# Tuning a nanobody against a DUF3572 domain-containing protein

A glutamate stands out among the alanines and leucines on one helical face of the target, a DUF3572 domain-containing protein from Hyphomicrobiaceae. The binder is a nanobody modelled against that face.

Target sequence: MSRLKPERITSDNAEAIALEALGFLADDPQRLSRFLSLTGMEPVHLRATAKTREFQDAVLEYMLGDESLLLMFCQDAGIDPMAIASAHALLNGNR

Starting nanobody: QVQLQESGGGLVQPGGSLRLSCAASGTDLSSRAVGWYRQAPGKERELVASILTDDLFIYAESVEGRFTISRDNVKNTLYLQMNSLKPEDTAMYYCRDYRGMSWGQGTQVTVSS

Predicted starting complex, target first:
């Protein structure tokens, strides 16, 4: 069984990872509520901003800041946690 | 092994309609974030539409109001209904299960006057 590794991250799959992480948060009302509360996002703005790079970066940053949540998502999605950091860096325009 | 097979593309006049299908095997699309992407020659691949949850649907601004993503959990198939097609919609269209990171061969949509 192979997990998605950090060296395979491109702009295409960084966006896909961020959207999958948003789906993971949105599939549980408590997870979604906590995310929206901690990031200051109104629920009504979620759909309008979800396709933006800035929002996708914020989703991954949120995941990276909560190790338990991160590991749960990565187990569910078959993704190496280091690949989440790579995706975040790429969306951030990064270093 | 997960396999995604796109179909339903073709040549159509502006203003026309097509329905794309993506049949999946080796994975259950009903429990996963899924979407359609497209790539025109010389351009980067872009997101067209996604189902993230049963209540959260995302569309590219350029297709909103014209395209509808849906899935049939019984047939394990993802659809993209494309109406009011424009020449700018000409592209290779790919479906994606977001856990699967590979791309299939896609289905060509050509909108030509």
């Amino acid at each position: 069984m192979s997990r998605l590794k950090p060296e395979r991250i491109t702009s295409d799959n960084a966006e896909a990872i961020a959207l999958e992480a948003l789906g993971f948060l949105a599939d549980d009302p408590q997870r979604l509520s906590r995310f929206l509360s901690l990031t200051g996002m109104e629920p009504v703005h979620l759909r309008a901003t979800a396709k933006t790079r800035e929002f996708q970066d914020a989703v991954l940053e949120y995941m990276l800041g909560d190790e338990s949540l991160l590991l749960m998502f990565c187990q569910d999605a078959g993704i190496d946690p280091m690949a989440i950091a790579s995706a975040h860096a790429l969306l951030n325009g990064n270093r | 092994q997960v396999q995604l097979q796109e179909s339903g593309g073709g040549l159509v006049q502006p203003g026309g309609s097509l329905r794309l299908s993506c049949a999946a095997s080796g994975t259950d699309l009903s429990s996963r974030a899924v979407g359609w992407y497209r790539q025109a020659p010389g351009k980067e691949r872009e997101l067209v539409a996604s189902i993230l949850t049963d209540d959260l649907f995302i569309y590219a601004e350029s297709v909103e109001g014209r395209f509808t993503i849906s899935r049939d959990n019984v047939k394990n198939t993802l659809y993209l209904q494309m109406n009011s097609l424009k020449p700018e919609d000409t592209a290779m269209y790919y479906c994606r299960d977001y856990r699967g990171m590979s791309w299939g061969q896609g289905t060509q949509v050509t909108v030509s006057s």

All structures and binding effects here are computed and would need confirming by experiment. Numbering runs sequentially along each chain, not by an antibody scheme.

That glutamate is target Glu20, which the binder's CDR3 loop touches along with Ala16 and Leu19. CDR2 covers target Leu22, Ala26, Leu46 and Arg47. Each mutant is built on, and compared with, the current lead, initially the starting nanobody.

## L56D/R96K

Binder Leu56 in CDR2 rests against target Leu22, Leu46 and Arg47, while Arg96 in CDR3 grazes target Asp12, Asn13 and Ala16. Would I regret ordering L56D/R96K?

Prediction: Probably; binding gets far worse, and no reliable pose emerges. Placing a charge against leucines is a plausible cause, though the two changes are not separated.

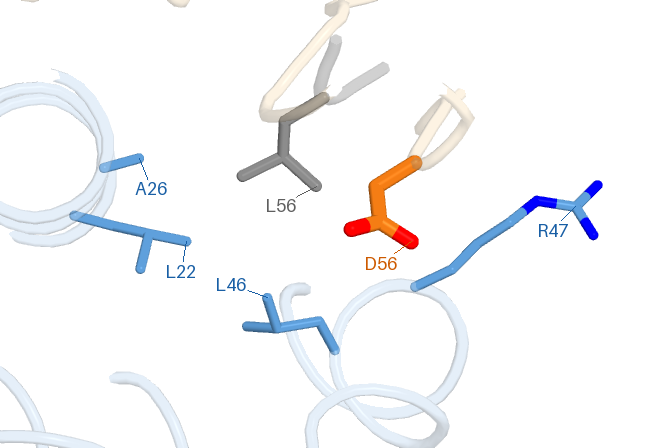
L56D beside target Leu22, Leu46 and Arg47, with the old side chain gray, the new one orange and target residues blue. Here and below, any dashes link polar atoms that lie close in one sampled model; only those that persist from model to model count as bonds in the text.

## R32H/T53S

Binder Arg32 in CDR1 has no steady contact, and Thr53 in CDR2 sits on target Gly23 and Ala26. What does R32H/T53S do to affinity?

Prediction: It raises it, and this mutant becomes the current lead. Binder Ser53 still meets target Ala26, His32 brushes target Glu20, and the backbone of binder Ala33 gains a hydrogen bond to that glutamate. Smaller side chains may let the loops settle closer.

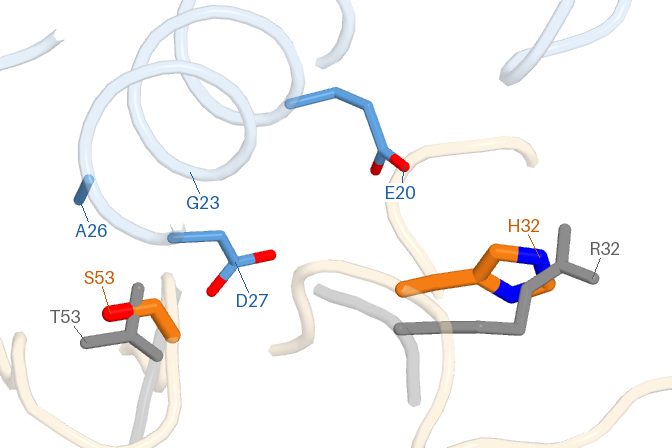
R32H/T53S with target Glu20, Gly23, Ala26 and Asp27.

## F57I/M101L

The backbone of binder Phe57 in CDR2 hydrogen-bonds to target Arg47, and Met101 in CDR3 touches target Leu4 and Asn13. Would F57I/M101L make the complex more or less stable?

Prediction: Far more stable, so both changes carry forward. Binder Leu101 lies against target Leu4 and Arg8, while Ile57 only skims target Arg47. Binder His32 gains a hydrogen bond to target Glu20, and binder Arg96 a salt bridge to target Asp12. These polar links may explain the gain.

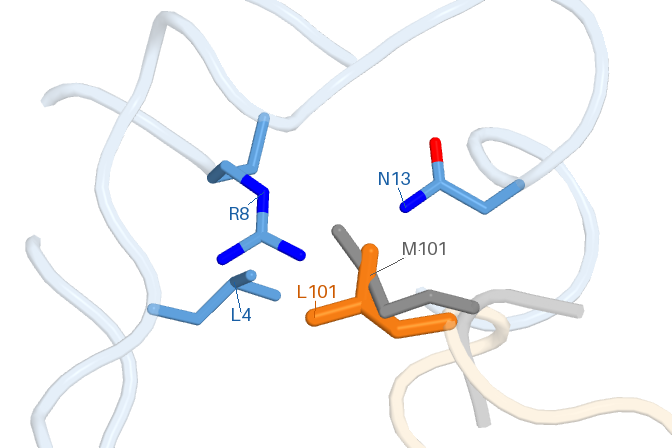
M101L with target Leu4, Arg8 and Asn13.

## L52F/Y59E

In CDR2, binder Leu52 nestles against target Leu19 and Leu22, and the Tyr59 backbone hydrogen-bonds to target Lys51. Is L52F/Y59E an order I'd regret?

Prediction: Probably; binding is much weaker, with no dependable pose. The aromatic ring may be too bulky for the leucine patch, though the new glutamate could also contribute.

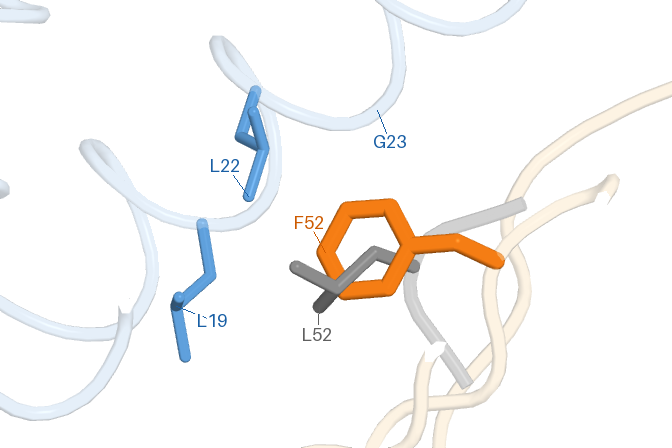
L52F with target Leu19, Leu22 and Gly23.

## I57A/Y59E

Binder Ile57 skims target Arg47, and binder Tyr59 holds target Lys51 through its backbone. How does I57A/Y59E affect affinity?

Prediction: It lowers it sharply. Binder Ala57 makes a backbone hydrogen bond to target Arg47, but Glu59 hardly reaches target Lys51, and binder His32 loses target Glu20. An acid placed near a lysine does not guarantee a salt bridge.

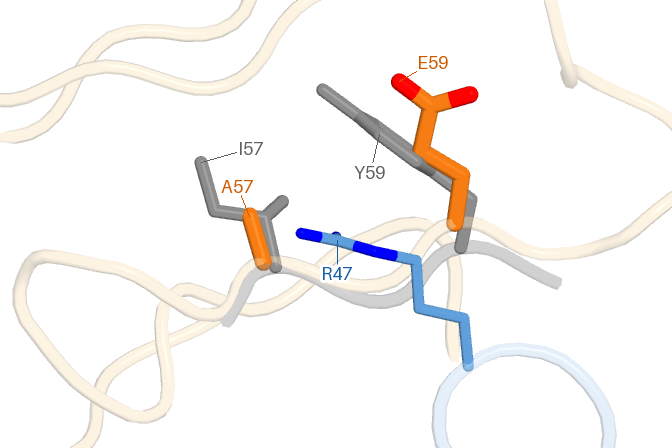
I57A/Y59E with target Arg47.

## A33M/D55V

Binder Ala33 in CDR1 touches and hydrogen-bonds to target Glu20, while the backbone of Asp55 in CDR2 bonds to target Arg47. With A33M/D55V, is the complex more or less stable?

Prediction: Far less stable, and the binder cannot be placed with confidence. Methionine may not fit where the loop approaches the helix so closely.

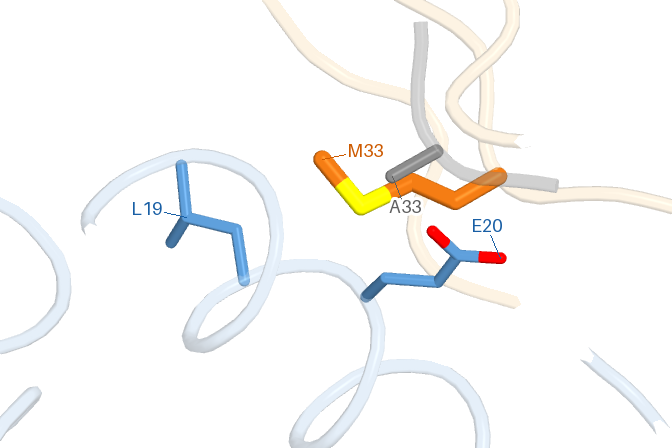
A33M with target Leu19 and Glu20.

## Y98M/G100T

In CDR3, binder Tyr98 touches target Glu20 and Ala77, hydrogen-bonding to the latter's backbone. Binder Gly100 grazes target Asp12, Asn13 and Ala16. Would I regret ordering Y98M/G100T?

Prediction: Probably; binding gets worse. Binder Met98 meets target Ala16 and Leu19, while Thr100 finds no steady partner. The cost may come from binder His32 losing target Glu20 and binder Arg96 losing its salt bridge.

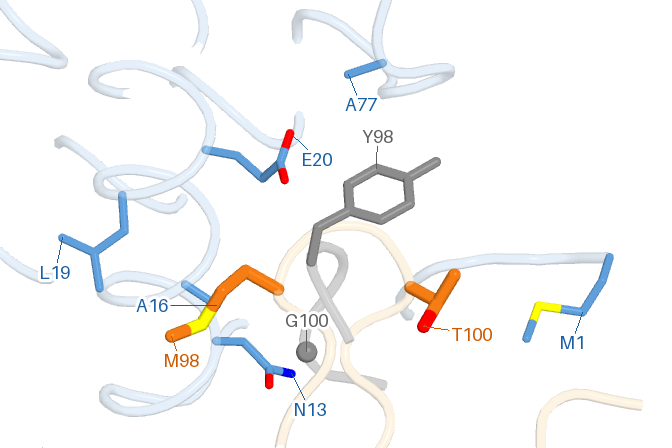
Y98M/G100T with target Asn13, Ala16, Leu19, Glu20 and Ala77.

## S53T/Y98I

Binder Ser53 touches target Ala26, and binder Tyr98 spans target Glu20 and Ala77. What does S53T/Y98I do to affinity?

Prediction: It lowers it greatly. Binder Thr53 reaches target Gly23, Ala26 and Asp27, and binder Ile98 meets target Ala16, Ile17, Glu20 and Ile79. However, binder Arg96 loses its salt bridge and hydrogen bond to target Asp12, which may outweigh the added packing.

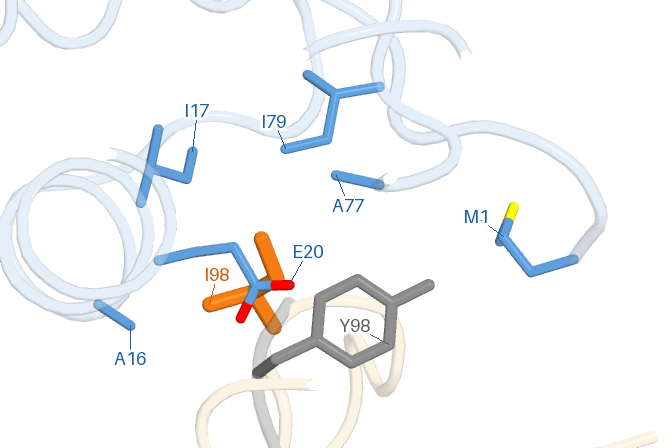
Y98I with target Ala16, Ile17, Glu20, Ala77 and Ile79.

## D55I/Y98M

The backbone of binder Asp55 bonds to target Arg47, and binder Tyr98 lies against target Glu20 and Ala77. Would D55I/Y98M leave the complex more or less stable?

Prediction: More stable, making this the current lead. Binder Ile55 lightly touches target Ala26 and Leu32, Met98 covers target Ala16 and Leu19, and binder His32 adds contact with target Asp76. Flexible methionine plausibly suits that nonpolar surface. Since Y98M loses ground alongside G100T, the accompanying change matters.

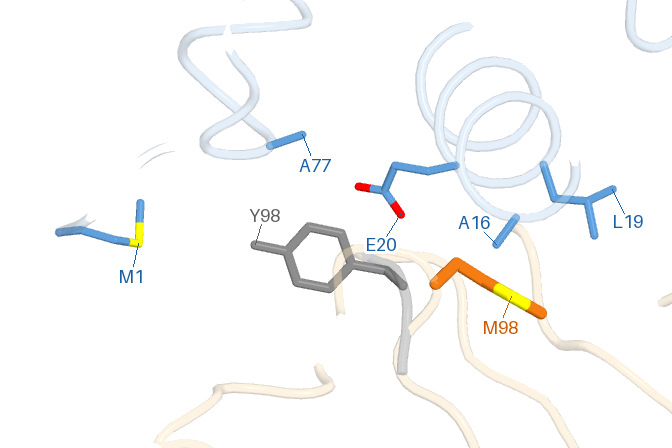
Y98M with target Ala16, Leu19, Glu20 and Ala77.

## A33P/L101G

The backbone of binder Ala33 bonds to target Glu20, and binder Leu101 rests on target Leu4 and Arg8. Is A33P/L101G something I'd regret ordering?

Prediction: Probably; binding falls steeply, leaving no trustworthy pose. Proline cannot donate a backbone hydrogen bond and glycine has no side chain to pack, so either could be responsible.

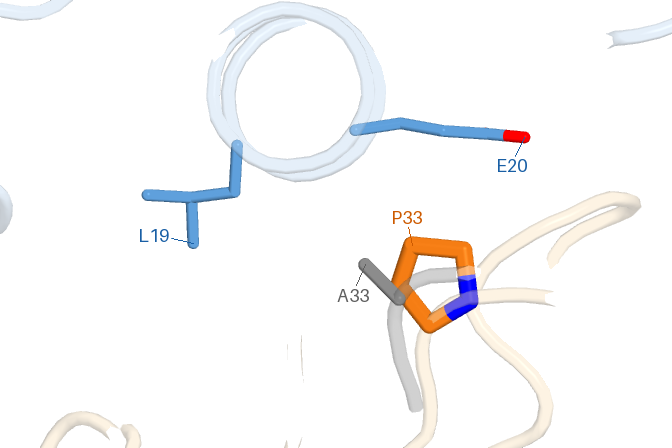
A33P with target Leu19 and Glu20.

## H32N/L52E

Binder His32 hydrogen-bonds to target Glu20 and touches Asp76, while binder Leu52 sits against target Leu19 and Leu22. What happens to affinity with H32N/L52E?

Prediction: It drops a long way, and the pose is uncertain. Burying glutamate against leucines is probably costly, and asparagine may not reproduce the histidine's contacts.

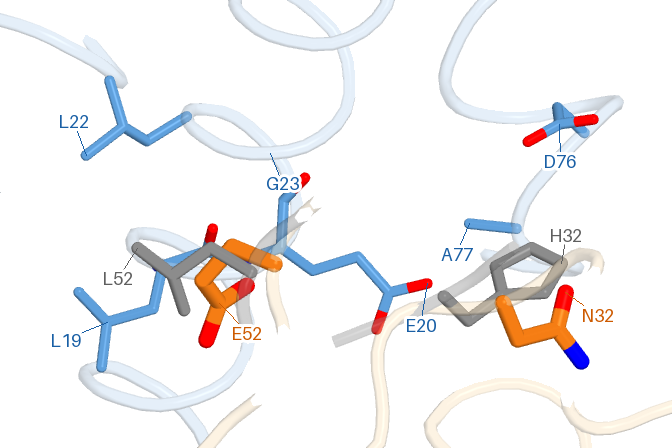
H32N/L52E with target Leu19, Glu20, Leu22 and Asp76.

## L56I/I58A

In CDR2, binder Leu56 contacts target Leu22, Ala26, Leu46 and Arg47, and binder Ile58 contacts target Arg47 and Ala50. Would the complex be more or less stable with L56I/I58A?

Prediction: Much less stable, with no settled pose. Both replacements are nonpolar, so shape or size probably matters: isoleucine branches nearer the backbone than leucine, and alanine fills little space.

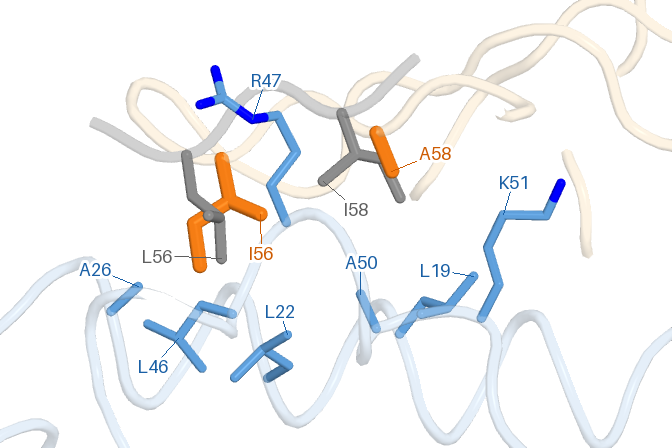
L56I/I58A with target Leu22, Ala26, Leu46, Arg47 and Ala50.

## I58V/L101Y

Binder Ile58 leans on target Arg47 and Ala50, and binder Leu101 on target Leu4 and Arg8. Would I be sorry to order I58V/L101Y?

Prediction: Probably; binding is far worse, and no clear arrangement emerges. Valine may leave a gap, or tyrosine may crowd the target's N-terminal segment.

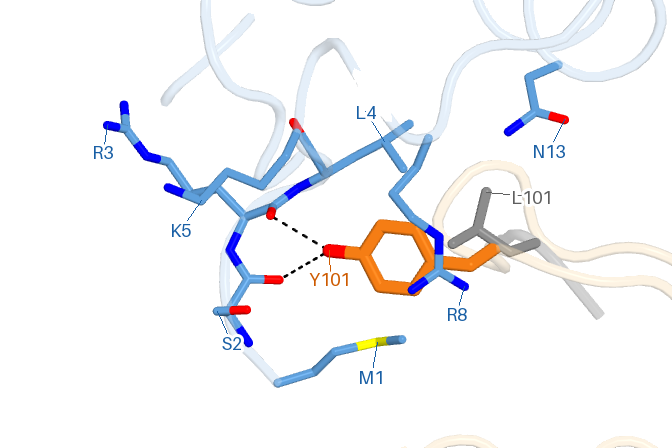
L101Y with target Leu4, Arg8 and Asn13.

## L52R/S53Q

Binder Leu52 meets target Leu19 and Leu22, while binder Ser53 now touches target Ala26 and Asp27. What does L52R/S53Q do to affinity?

Prediction: It cuts it severely, without a reliable pose to inspect. Long polar side chains probably fit poorly against this close, largely nonpolar surface.

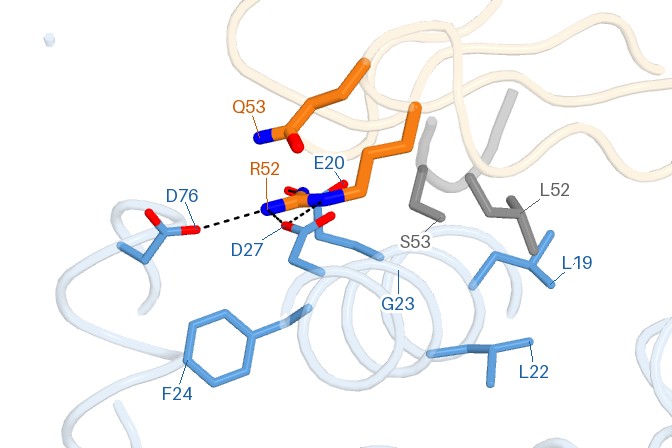
L52R/S53Q with target Leu19, Leu22, Gly23 and Asp27.

## Y59D/R99A

The backbone of binder Tyr59 bonds to target Lys51, and Arg99 in CDR3 lies along target Glu20 and Ala77. Does Y59D/R99A make the complex more or less stable?

Prediction: Less stable. Binder Asp59 keeps the backbone bond, but Ala99 reaches only target Glu20. Reduced packing and the loss of binder Arg96's salt bridge may account for the decline.

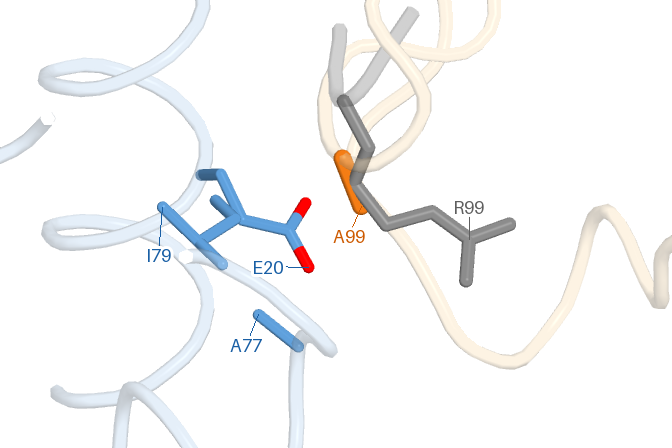
R99A with target Glu20, Ala77 and Ile79.

## S53T/L101M

Binder Ser53 sits on target Ala26 and Asp27, and binder Leu101 on target Leu4 and Arg8. Would I regret ordering S53T/L101M, which restores two starting residues?

Prediction: Probably; binding gets much worse. Both positions keep their partners, and binder Thr53 adds target Gly23, so local contacts do not explain it. Elsewhere, binder Arg96 loses its salt bridge, perhaps reflecting a shifted fit.

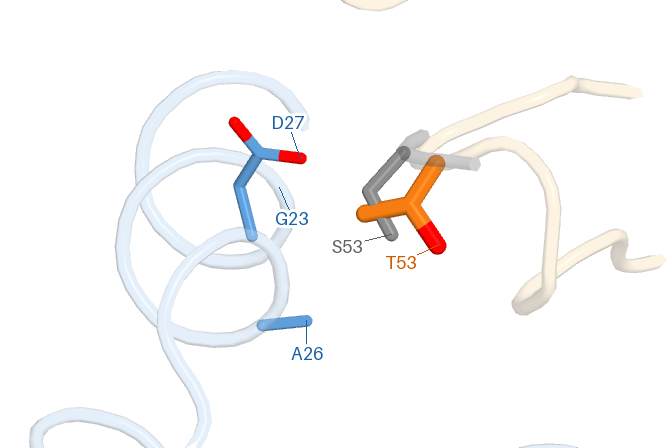
S53T with target Gly23, Ala26 and Asp27.

## S53I/R99W

Binder Ser53 contacts target Ala26 and Asp27, and binder Arg99 contacts target Glu20 and Ala77. How does affinity respond to S53I/R99W?

Prediction: It falls sharply, and no convincing pose remains. Isoleucine may crowd the helix, while tryptophan removes a positive charge near an acidic surface.

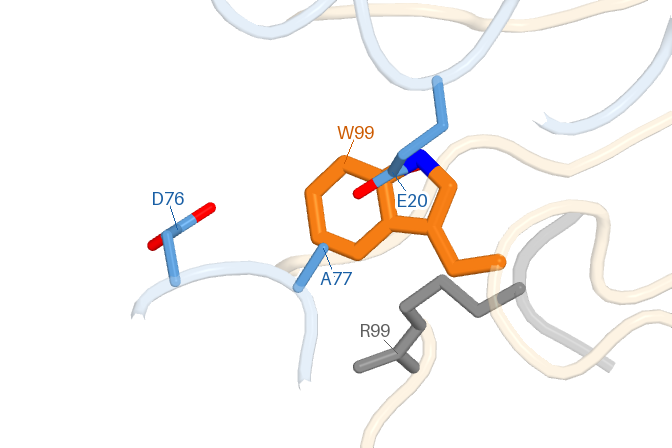
R99W laid onto the current lead's pose, with target Glu20, Asp76 and Ala77.

## What this target wants from a binder

The best design carries R32H/T53S/D55I/F57I/Y98M/M101L and is predicted to bind far better than the start, with a confidently modelled interface.

Final nanobody: QVQLQESGGGLVQPGGSLRLSCAASGTDLSSHAVGWYRQAPGKERELVASILSDILIIYAESVEGRFTISRDNVKNTLYLQMNSLKPEDTAMYYCRDMRGLSWGQGTQVTVSS

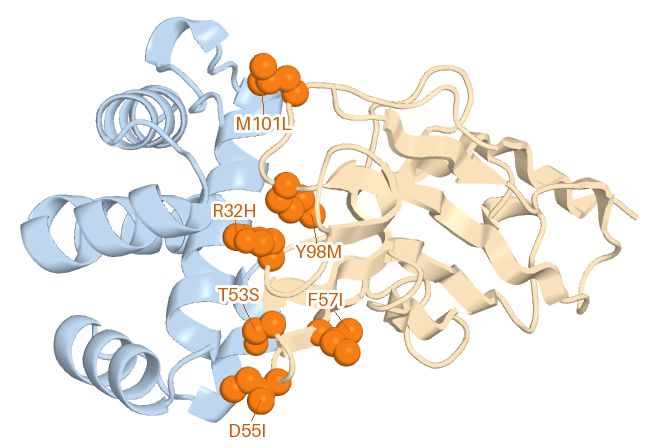
The whole final complex, with the target pale blue, the binder pale orange and side chains that differ from the start as orange spheres.

The predictions favor well-fitted nonpolar side chains in CDR2: binder Leu52 and Leu56 on the patch formed by target Leu19, Leu22 and Leu46, and binder Ile58 against target Arg47 and Ala50. A small serine suits binder position 53. In CDR3, they favor Met98 over target Ala16 and Leu19, at least alongside binder Ile55, and binder Leu101 beside target Leu4 and Arg8.

Polar contacts complete the favored interface. Target Glu20 takes hydrogen bonds from binder His32 and the Ala33 backbone, with binder Arg99 alongside. Target Asp12 pairs with binder Arg96, and target Lys51 with the backbone of binder Tyr59.

The predictions argue against charge at binder positions 52 and 56, added bulk at 33, 52, 53 and 101, proline at 33, and shorter side chains at 58. Because every mutant pairs two changes, each single-position preference remains an inference.